# Mutating an antibody Fv against a Parcubacteria tetraphosphatase

The starting design was an antibody Fv modelled against the asymmetrical bis(5'-nucleosyl)-tetraphosphatase of the Parcubacteria group. All structures and binding effects described here were computed, and none is an experimental finding. Numbering runs sequentially along each chain.

Target: MKVKSCGIIPVLKQNNKIKFLLIQHQAGHWAFPKGGVEQGETEAETAKRELREETGIKDFKTLNDIYFTEKYSFEKDGKKYDKMVRYFLAWVRNSEVKLLKSELQNYRWLEYAEAIKLITYEDAKNILRQVNKYLIQ

Starting design: VH: EVQLVQSGAEVKKPGASVKVSCKASGYTFTLSVIHWVRQAPGQGLEWIGYIQAQTGATTYRRKFQGRVTMTADTSTSTVYMELSSLRSEDTAVYYCARDNRLTLPWKYWGQGTLVTVSS VL: DVQVTQSPSSLSASVGDRVTITCRSSQSVSNNPFENYASWYLHKPGKAPQLLIYEISTRASGVPDRFSGSGSGTDFTLTISSLQPEDFATYYCQQASYTSSTFGQGTKVEIK

Predicted starting complex, target first:
Amino acid sequence: MKVKSCGIIPVLKQNNKIKFLLIQHQAGHWAFPKGGVEQGETEAETAKRELREETGIKDFKTLNDIYFTEKYSFEKDGKKYDKMVRYFLAWVRNSEVKLLKSELQNYRWLEYAEAIKLITYEDAKNILRQVNKYLIQ
Amino acid sequence: EVQLVQSGAEVKKPGASVKVSCKASGYTFTLSVIHWVRQAPGQGLEWIGYIQAQTGATTYRRKFQGRVTMTADTSTSTVYMELSSLRSEDTAVYYCARDNRLTLPWKYWGQGTLVTVSS
Amino acid sequence: DVQVTQSPSSLSASVGDRVTITCRSSQSVSNNPFENYASWYLHKPGKAPQLLIYEISTRASGVPDRFSGSGSGTDFTLTISSLQPEDFATYYCQQASYTSSTFGQGTKVEIK
Repeated sequence: MKVKSCGIIPVLKQNNKIKFLLIQHQAGHWAFPKGGVEQGETEAETAKRELREETGIKDFKTLNDIYFTEKYSFEKDGKKYDKMVRYFLAWVRNSEVKLLKSELQNYRWLEYAEAIKLITYEDAKNILRQVNKYLIQ
Repeated sequence: EVQLVQSGAEVKKPGASVKVSCKASGYTFTLSVIHWVRQAPGQGLEWIGYIQAQTGATTYRRKFQGRVTMTADTSTSTVYMELSSLRSEDTAVYYCARDNRLTLPWKYWGQGTLVTVSS
Repeated sequence: DVQVTQSPSSLSASVGDRVTITCRSSQSVSNNPFENYASWYLHKPGKAPQLLIYEISTRASGVPDRFSGSGSGTDFTLTISSLQPEDFATYYCQQASYTSSTFGQGTKVEIK
């Protein structure tokens, strides 16, 4: 079975430093905002909707539709799933966040070095490594 | 490290087309925007447009709409700019430039390609 | 369309002089990537343009300290505090957004 999620890695420029937004799920893990594609949505539309819903961030601009993709497989209830997560980048205007408290408990704006340490899962760390490589080229 | 290497000089007659290449290295090609800029003799820098290498999406300055086509070939990390219906006023040096809009906008440029349009 | 007016179109100067070049954009510029931003380039015949300043006042890596940028609103300025022999060139300002770019017409800095 194939499952697709899309998200935005929010990027803030503050005092000439680049910071990334991480959110903490109620279950405790730290990740980027993302969610499932709904019928009739493009990937970009999904990513923008999930950013707004999870963080309240409405004032952002995507970076030329540049995206990063992770793919992995898992099993649940005896079924095999192939998951793809596609992340876009966006500048955000400021650091204001209003979390969807039913799903999320905390957030942090962090520079790369601290963000890479805080992310829970290796697949998302690999995404941030690719993003950072893009930024320093 | 980051390099943009352009194709060599071209001589064309009025009404012909020219296709200039820009080969990128030293960074992740699919995550870039490449701009094209020209400078005619005795004139300033003139922006032509850009292409997003990953998607092939383009934006052209209105002046060039209908005469310019930009493409990207991810297998060779190369972008192309084709200008058609050439006139003598299209004689210029054509540059490609990489745009990383987060940290280093337009730091890296190709060496330039002289296109001469003469009767 | 954004209009960018650069002044002066040329100037004569000696090594050691302080040089100031100004640009005015029809739209406001800032160091915020949400808005139009301003850059400065040096250009010599036979060479590619060289980025000097971006986001109004941020010096590109490898650019000497004698180059500085400033500005607010629609006006922005490049200053060369003490002109060197290698600085005789044509300078361009640029206003840019994520969808378009406009260069000023250039300022030729010549040896007196």

The heavy chain covered the target's C-terminal helix and nearby loops. Heavy-chain T28, R98, N100 and T103 made hydrogen bonds around the target's final residues, while heavy-chain L102 rested against a hydrophobic patch of target L63, W91, Y134 and L135. Light-chain P33 and F34 also met target W91, and light-chain E55 formed a salt bridge with target K13.

## Heavy-chain L31N and N100Y

With heavy-chain L31N and N100Y present, the predicted hold on the target loosened greatly. L31 had lain against target I66, F68 and Y134, and N100 had hydrogen-bonded to the backbone of target Y134, L135 and Q137. The mutant could not be placed reliably, but lost hydrophobic contact and a ring replacing a compact amide were both plausible costs.

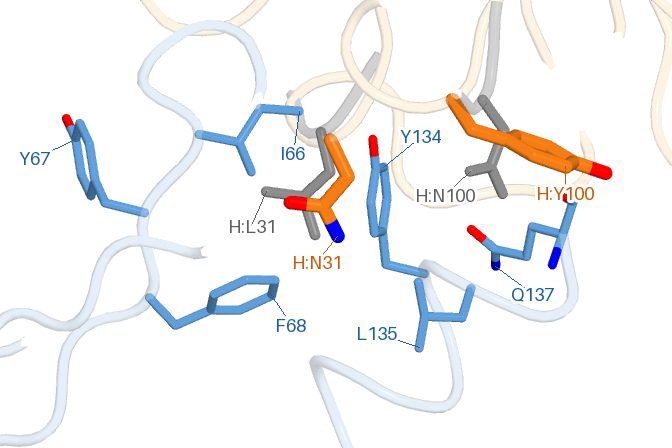
Heavy-chain L31N and N100Y overlaid on the earlier pose near target F68, Y134 and Q137, with old side chains gray, new ones orange and target residues blue. The close-ups each come from a single predicted structure, whose polar contacts are dashed; the description keeps to bonds found in a majority of the models.

## Heavy-chain L31I and N100L, light-chain T58V

Versus the running best, still the starting design, heavy-chain L31I and N100L with light-chain T58V were predicted to bind worse. Position 31 stayed hydrophobic and T58 had no stable contact, whereas leucine could not supply the side-chain hydrogen bonds of N100. That loss was a likely cause, though it was not isolated and the pose was uncertain.

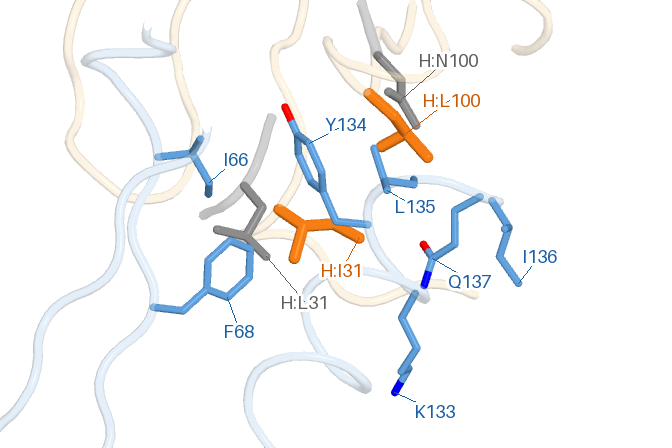
Heavy-chain L31I and N100L beside target I66, F68, Y134 and Q137.

## Light-chain N32D

Light-chain N32D gave a mutant computed to bind more weakly than the running best. N32 had only grazed target R93. An aspartate might have paired with that arginine, but no dependable pose emerged, and the contacts did not explain the loss.

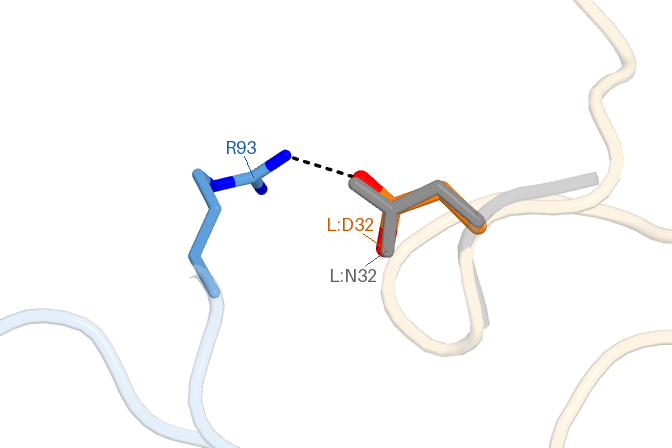
Light-chain N32D beside target R93.

## Heavy-chain L31N, T55V and R101Y

Once heavy-chain L31N, T55V and R101Y were introduced, the modelled grip weakened. R101 had touched and hydrogen-bonded to target N64, while T55 had no consistent partner. No new pose was established, so disruption of the R101 bond or of the hydrophobic packing of L31 remained an inference.

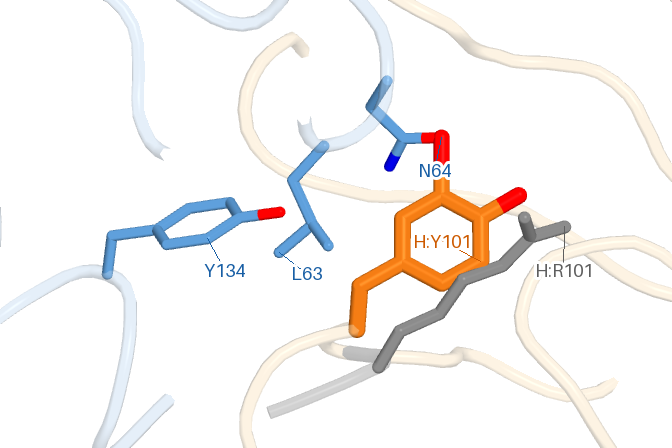
Heavy-chain R101Y near target L63, N64 and Y134.

## Light-chain F34L and E35D

Compared with the running best, light-chain F34L with E35D was predicted to bind better, and both were carried forward. Leucine kept the phenylalanine's contacts with target D59, F60, W91, V92 and R93, and its backbone hydrogen bond to target K61. E35 had merely brushed target K61 and R93, but D35 formed a salt bridge with R93. Light-chain P33 also gained contact with target K13. The shorter acid may have positioned its charge better, although neither mutation was tested alone.

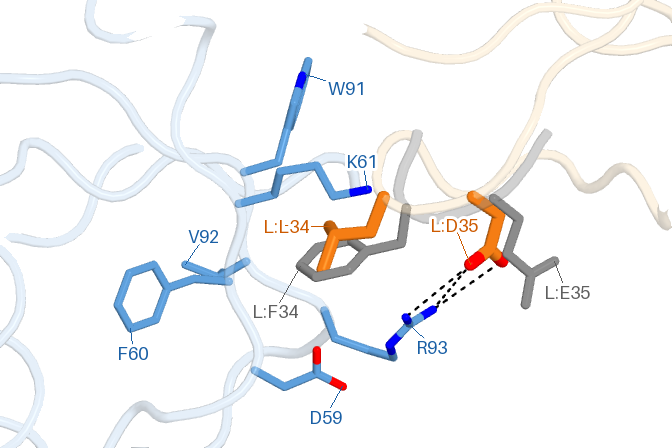
Light-chain F34L and E35D with target F60, K61, W91 and R93.

## Heavy-chain Y27N, L102Q and Y108S

Heavy-chain Y27N, L102Q and Y108S were evaluated together, and predicted binding fell below the running best. Y27 had leaned on target Q137, which Y108 scarcely reached. L102 had nestled among target L63, L89, W91, Y134 and L135, a setting probably unsuited to polar glutamine. The mutant's own contacts were unresolved.

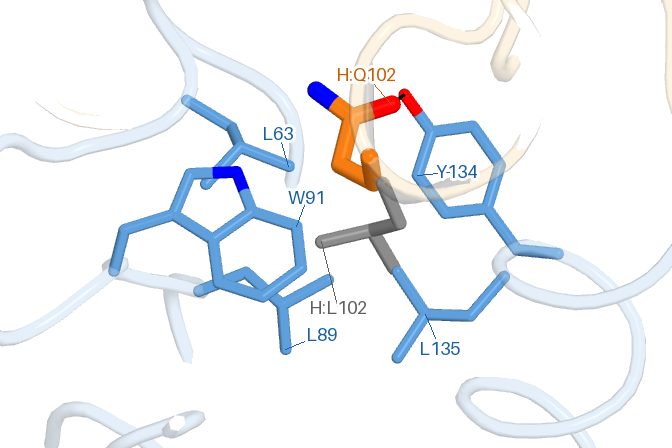
Heavy-chain L102Q among target L63, L89, W91, Y134 and L135.

## Heavy-chain Y27N and R101N

With heavy-chain Y27N and R101N in place, the computed hold loosened sharply. In the running best, Y27 met target Q137, while R101 lay against target L63 and made backbone hydrogen bonds to target W91 and Y134. The short asparagines may have left these surfaces uncovered, but there was no trustworthy pose to confirm it.

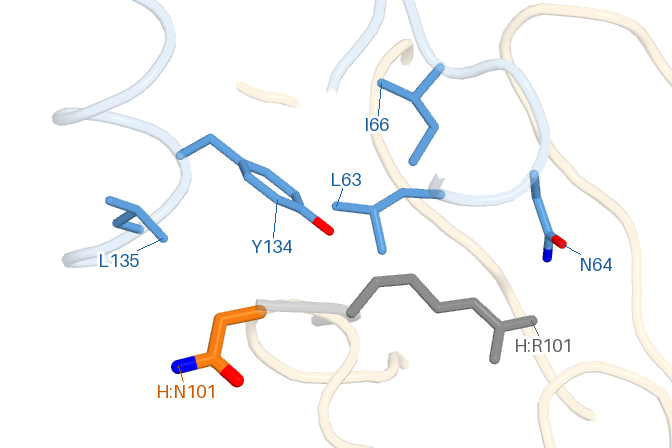
Heavy-chain R101N overlaid on the earlier pose near target L63, N64 and Y134.

## Heavy-chain T28I, V33T and R98Q

Against the running best, heavy-chain T28I, V33T and R98Q improved predicted binding, and this mutant took its place. I28 retained the backbone hydrogen bond to target Q137 and added packing against target K133. Where V33 had lacked a stable contact, threonine hydrogen-bonded to target N64. These gains apparently outweighed the losses: Q98 gave up the arginine's bond to the target Q137 backbone, and light-chain Y98 lost its contacts with target W91.

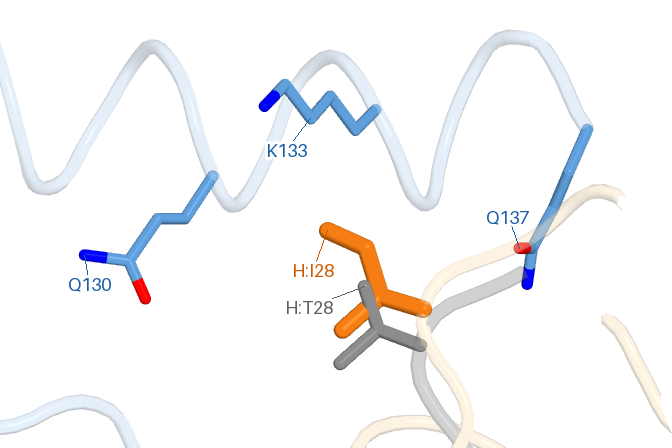
Heavy-chain T28I beside target Q130, K133 and Q137.

## Light-chain P33K

Light-chain P33K produced a mutant expected to bind far more weakly than the running best. Proline had sat against target K13 and W91. The mutant's placement was uncertain, but lysine may have repelled K13 while sacrificing the compact shape and backbone restraint of proline.

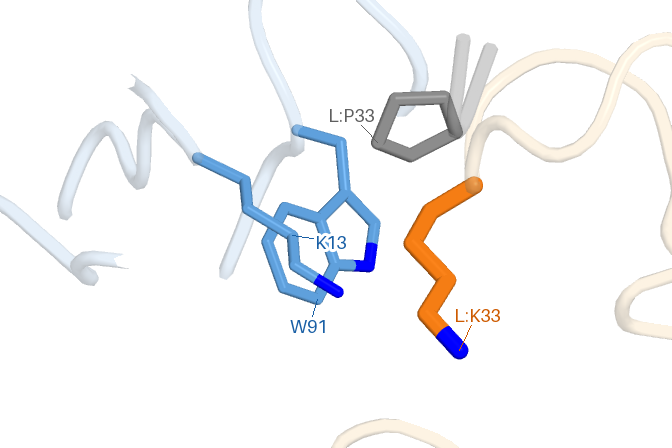
Light-chain P33K beside target K13 and W91.

## Heavy-chain I28T, light-chain S30D and L34G

When heavy-chain I28T accompanied light-chain S30D and L34G, the predicted hold became much weaker. I28 had touched target K133, and S30 had no lasting contact. Glycine removed a side chain that had spanned target D59, F60, W91, V92 and R93. This seemed the likeliest cost, though the mutations were not separated and no reliable pose was found.

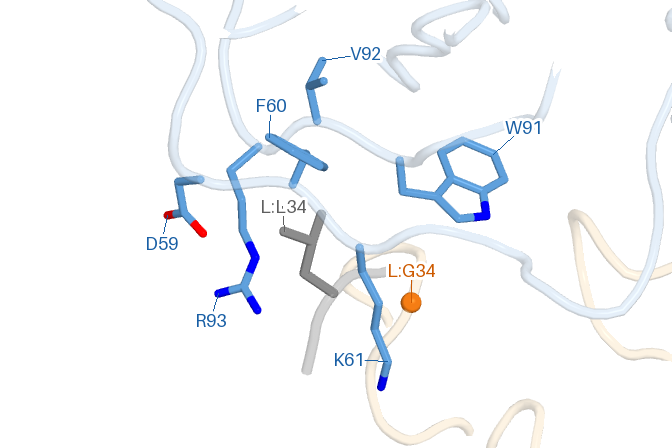
Light-chain L34G with target D59, F60, W91, V92 and R93.

## Heavy-chain I28T, Q98R and W106Y

Relative to the running best, heavy-chain I28T, Q98R and W106Y were computed to bind better, and all were retained. The first two restored starting residues. T28 exchanged packing against target K133 for a hydrogen bond, and R98 regained the target Q137 backbone. Neither residue at position 106 contacted the target steadily.

Elsewhere, heavy-chain T55 and A57 engaged target D65, and heavy-chain L31 traded target F68 for K133. Heavy-chain Q54 lost its packing with target Y67, and heavy-chain N100 its bond to target Y134. The gain may have reflected this wider resettling, and no single mutation could be credited.

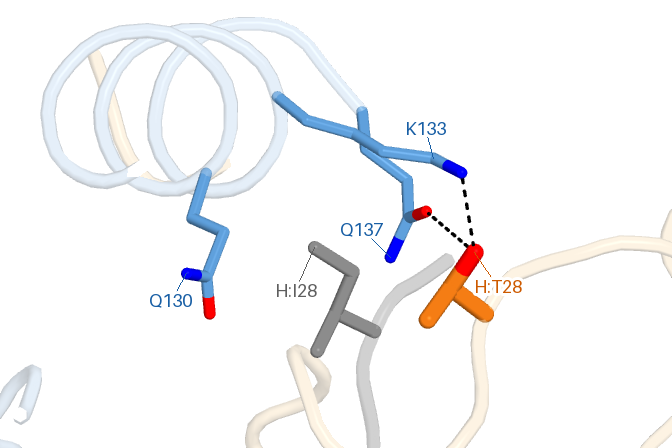
Heavy-chain I28T beside target Q130, K133 and Q137.

## Light-chain A96S

Light-chain A96S was evaluated alone. The mutant was predicted to bind more strongly than the running best and replaced it. Neither alanine nor serine made a stable contact with the target, so the contacts left the improvement unexplained.

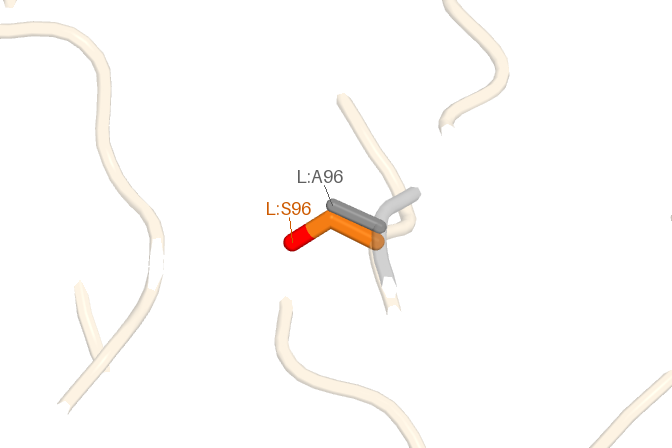
Light-chain A96S, with no target residue near enough to be drawn.

## Heavy-chain L102F and T103Q, light-chain Y98I

With heavy-chain L102F and T103Q and light-chain Y98I present, the modelled hold loosened greatly. L102 had contacted target I18, W91 and L135, and phenylalanine exchanged L135 for K13. Position 103 lost its faint contact with target K13. Light-chain I98 kept target L63 and reached K61 and N64, but lost the packing and hydrogen bond that tyrosine had by then regained with target W91. Added contacts from light-chain L34 to target D59 and K61 apparently did not compensate for these changes.

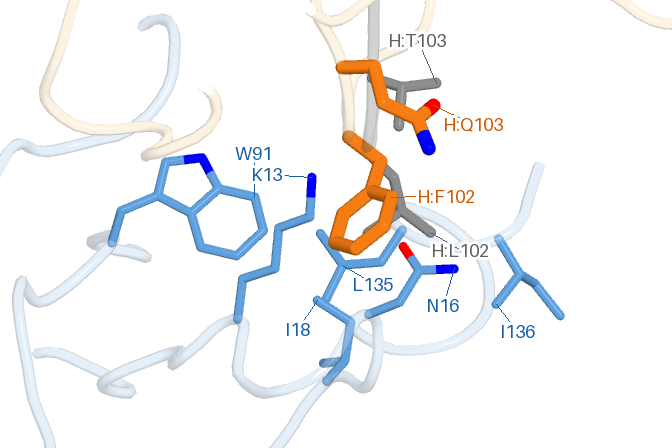
Heavy-chain L102F and T103Q near target K13, I18, W91 and L135.

## Light-chain P33F

Versus the running best, light-chain P33F was predicted to bind far worse. Phenylalanine kept the contact with target W91 but lost target K13, and the salt bridge from light-chain D35 to target R93 disappeared. New contacts from heavy-chain R98 to target Q137 and heavy-chain R101 to target D65 did not rescue it. Together with P33K, this suggested that proline's size or its shaping of the loop mattered more than hydrophobicity alone.

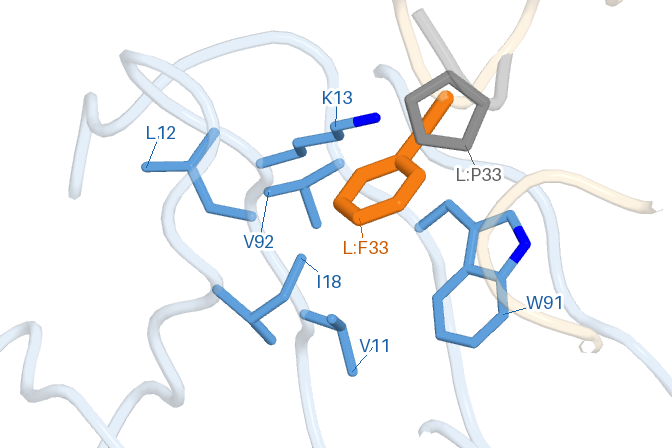
Light-chain P33F near target K13, I18 and W91.

## The final design and the target's preferences

The best design overall was the light-chain A96S mutant, which also carried light-chain F34L and E35D and heavy-chain V33T and W106Y. It was predicted to bind far better than the starting design, with a confidently modelled interface.

Final design: VH: EVQLVQSGAEVKKPGASVKVSCKASGYTFTLSTIHWVRQAPGQGLEWIGYIQAQTGATTYRRKFQGRVTMTADTSTSTVYMELSSLRSEDTAVYYCARDNRLTLPYKYWGQGTLVTVSS VL: DVQVTQSPSSLSASVGDRVTITCRSSQSVSNNPLDNYASWYLHKPGKAPQLLIYEISTRASGVPDRFSGSGSGTDFTLTISSLQPEDFATYYCQQSSYTSSTFGQGTKVEIK

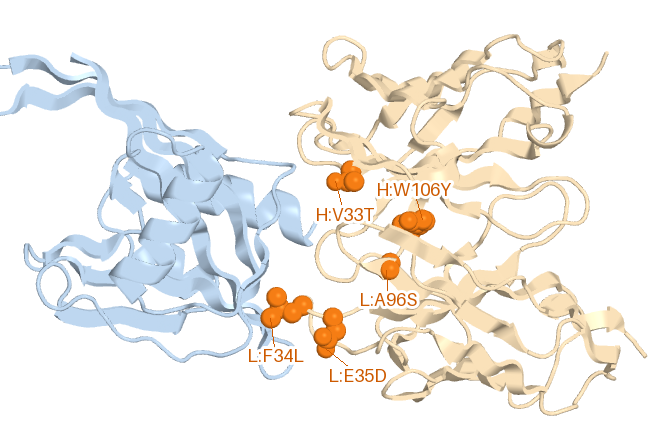
The final complex, with the target pale blue, the binder pale orange and side chains that differ from the start as orange spheres.

The predictions favored a close hydrophobic fit around target W91, supplied by light-chain P33, L34 and Y98 and heavy-chain L102, with the tyrosine adding a hydrogen bond. Acids at light-chain positions 35 and 55 flanked this patch, pairing with target R93 and K13, respectively. Along the target's C-terminal end, the favored heavy chain offered hydrophobic Y27 and L31, a small polar T28, and long hydrogen-bonding arginines at 98 and 101. Polar heavy-chain Y50, Q54 and T55 bonded to the target loop around D65 and Y67, and serine was preferred at light-chain position 96 despite making no steady contact.

The predictions most directly disfavored lysine or phenylalanine at light-chain position 33 and aspartate at 32. Less certainly, because the mutations came in groups, they argued against removing the light-chain L34 side chain, replacing light-chain Y98 or heavy-chain Y27, L31 or R101, putting large hydrophobic residues at heavy-chain position 100, and making heavy-chain L102 polar or aromatic.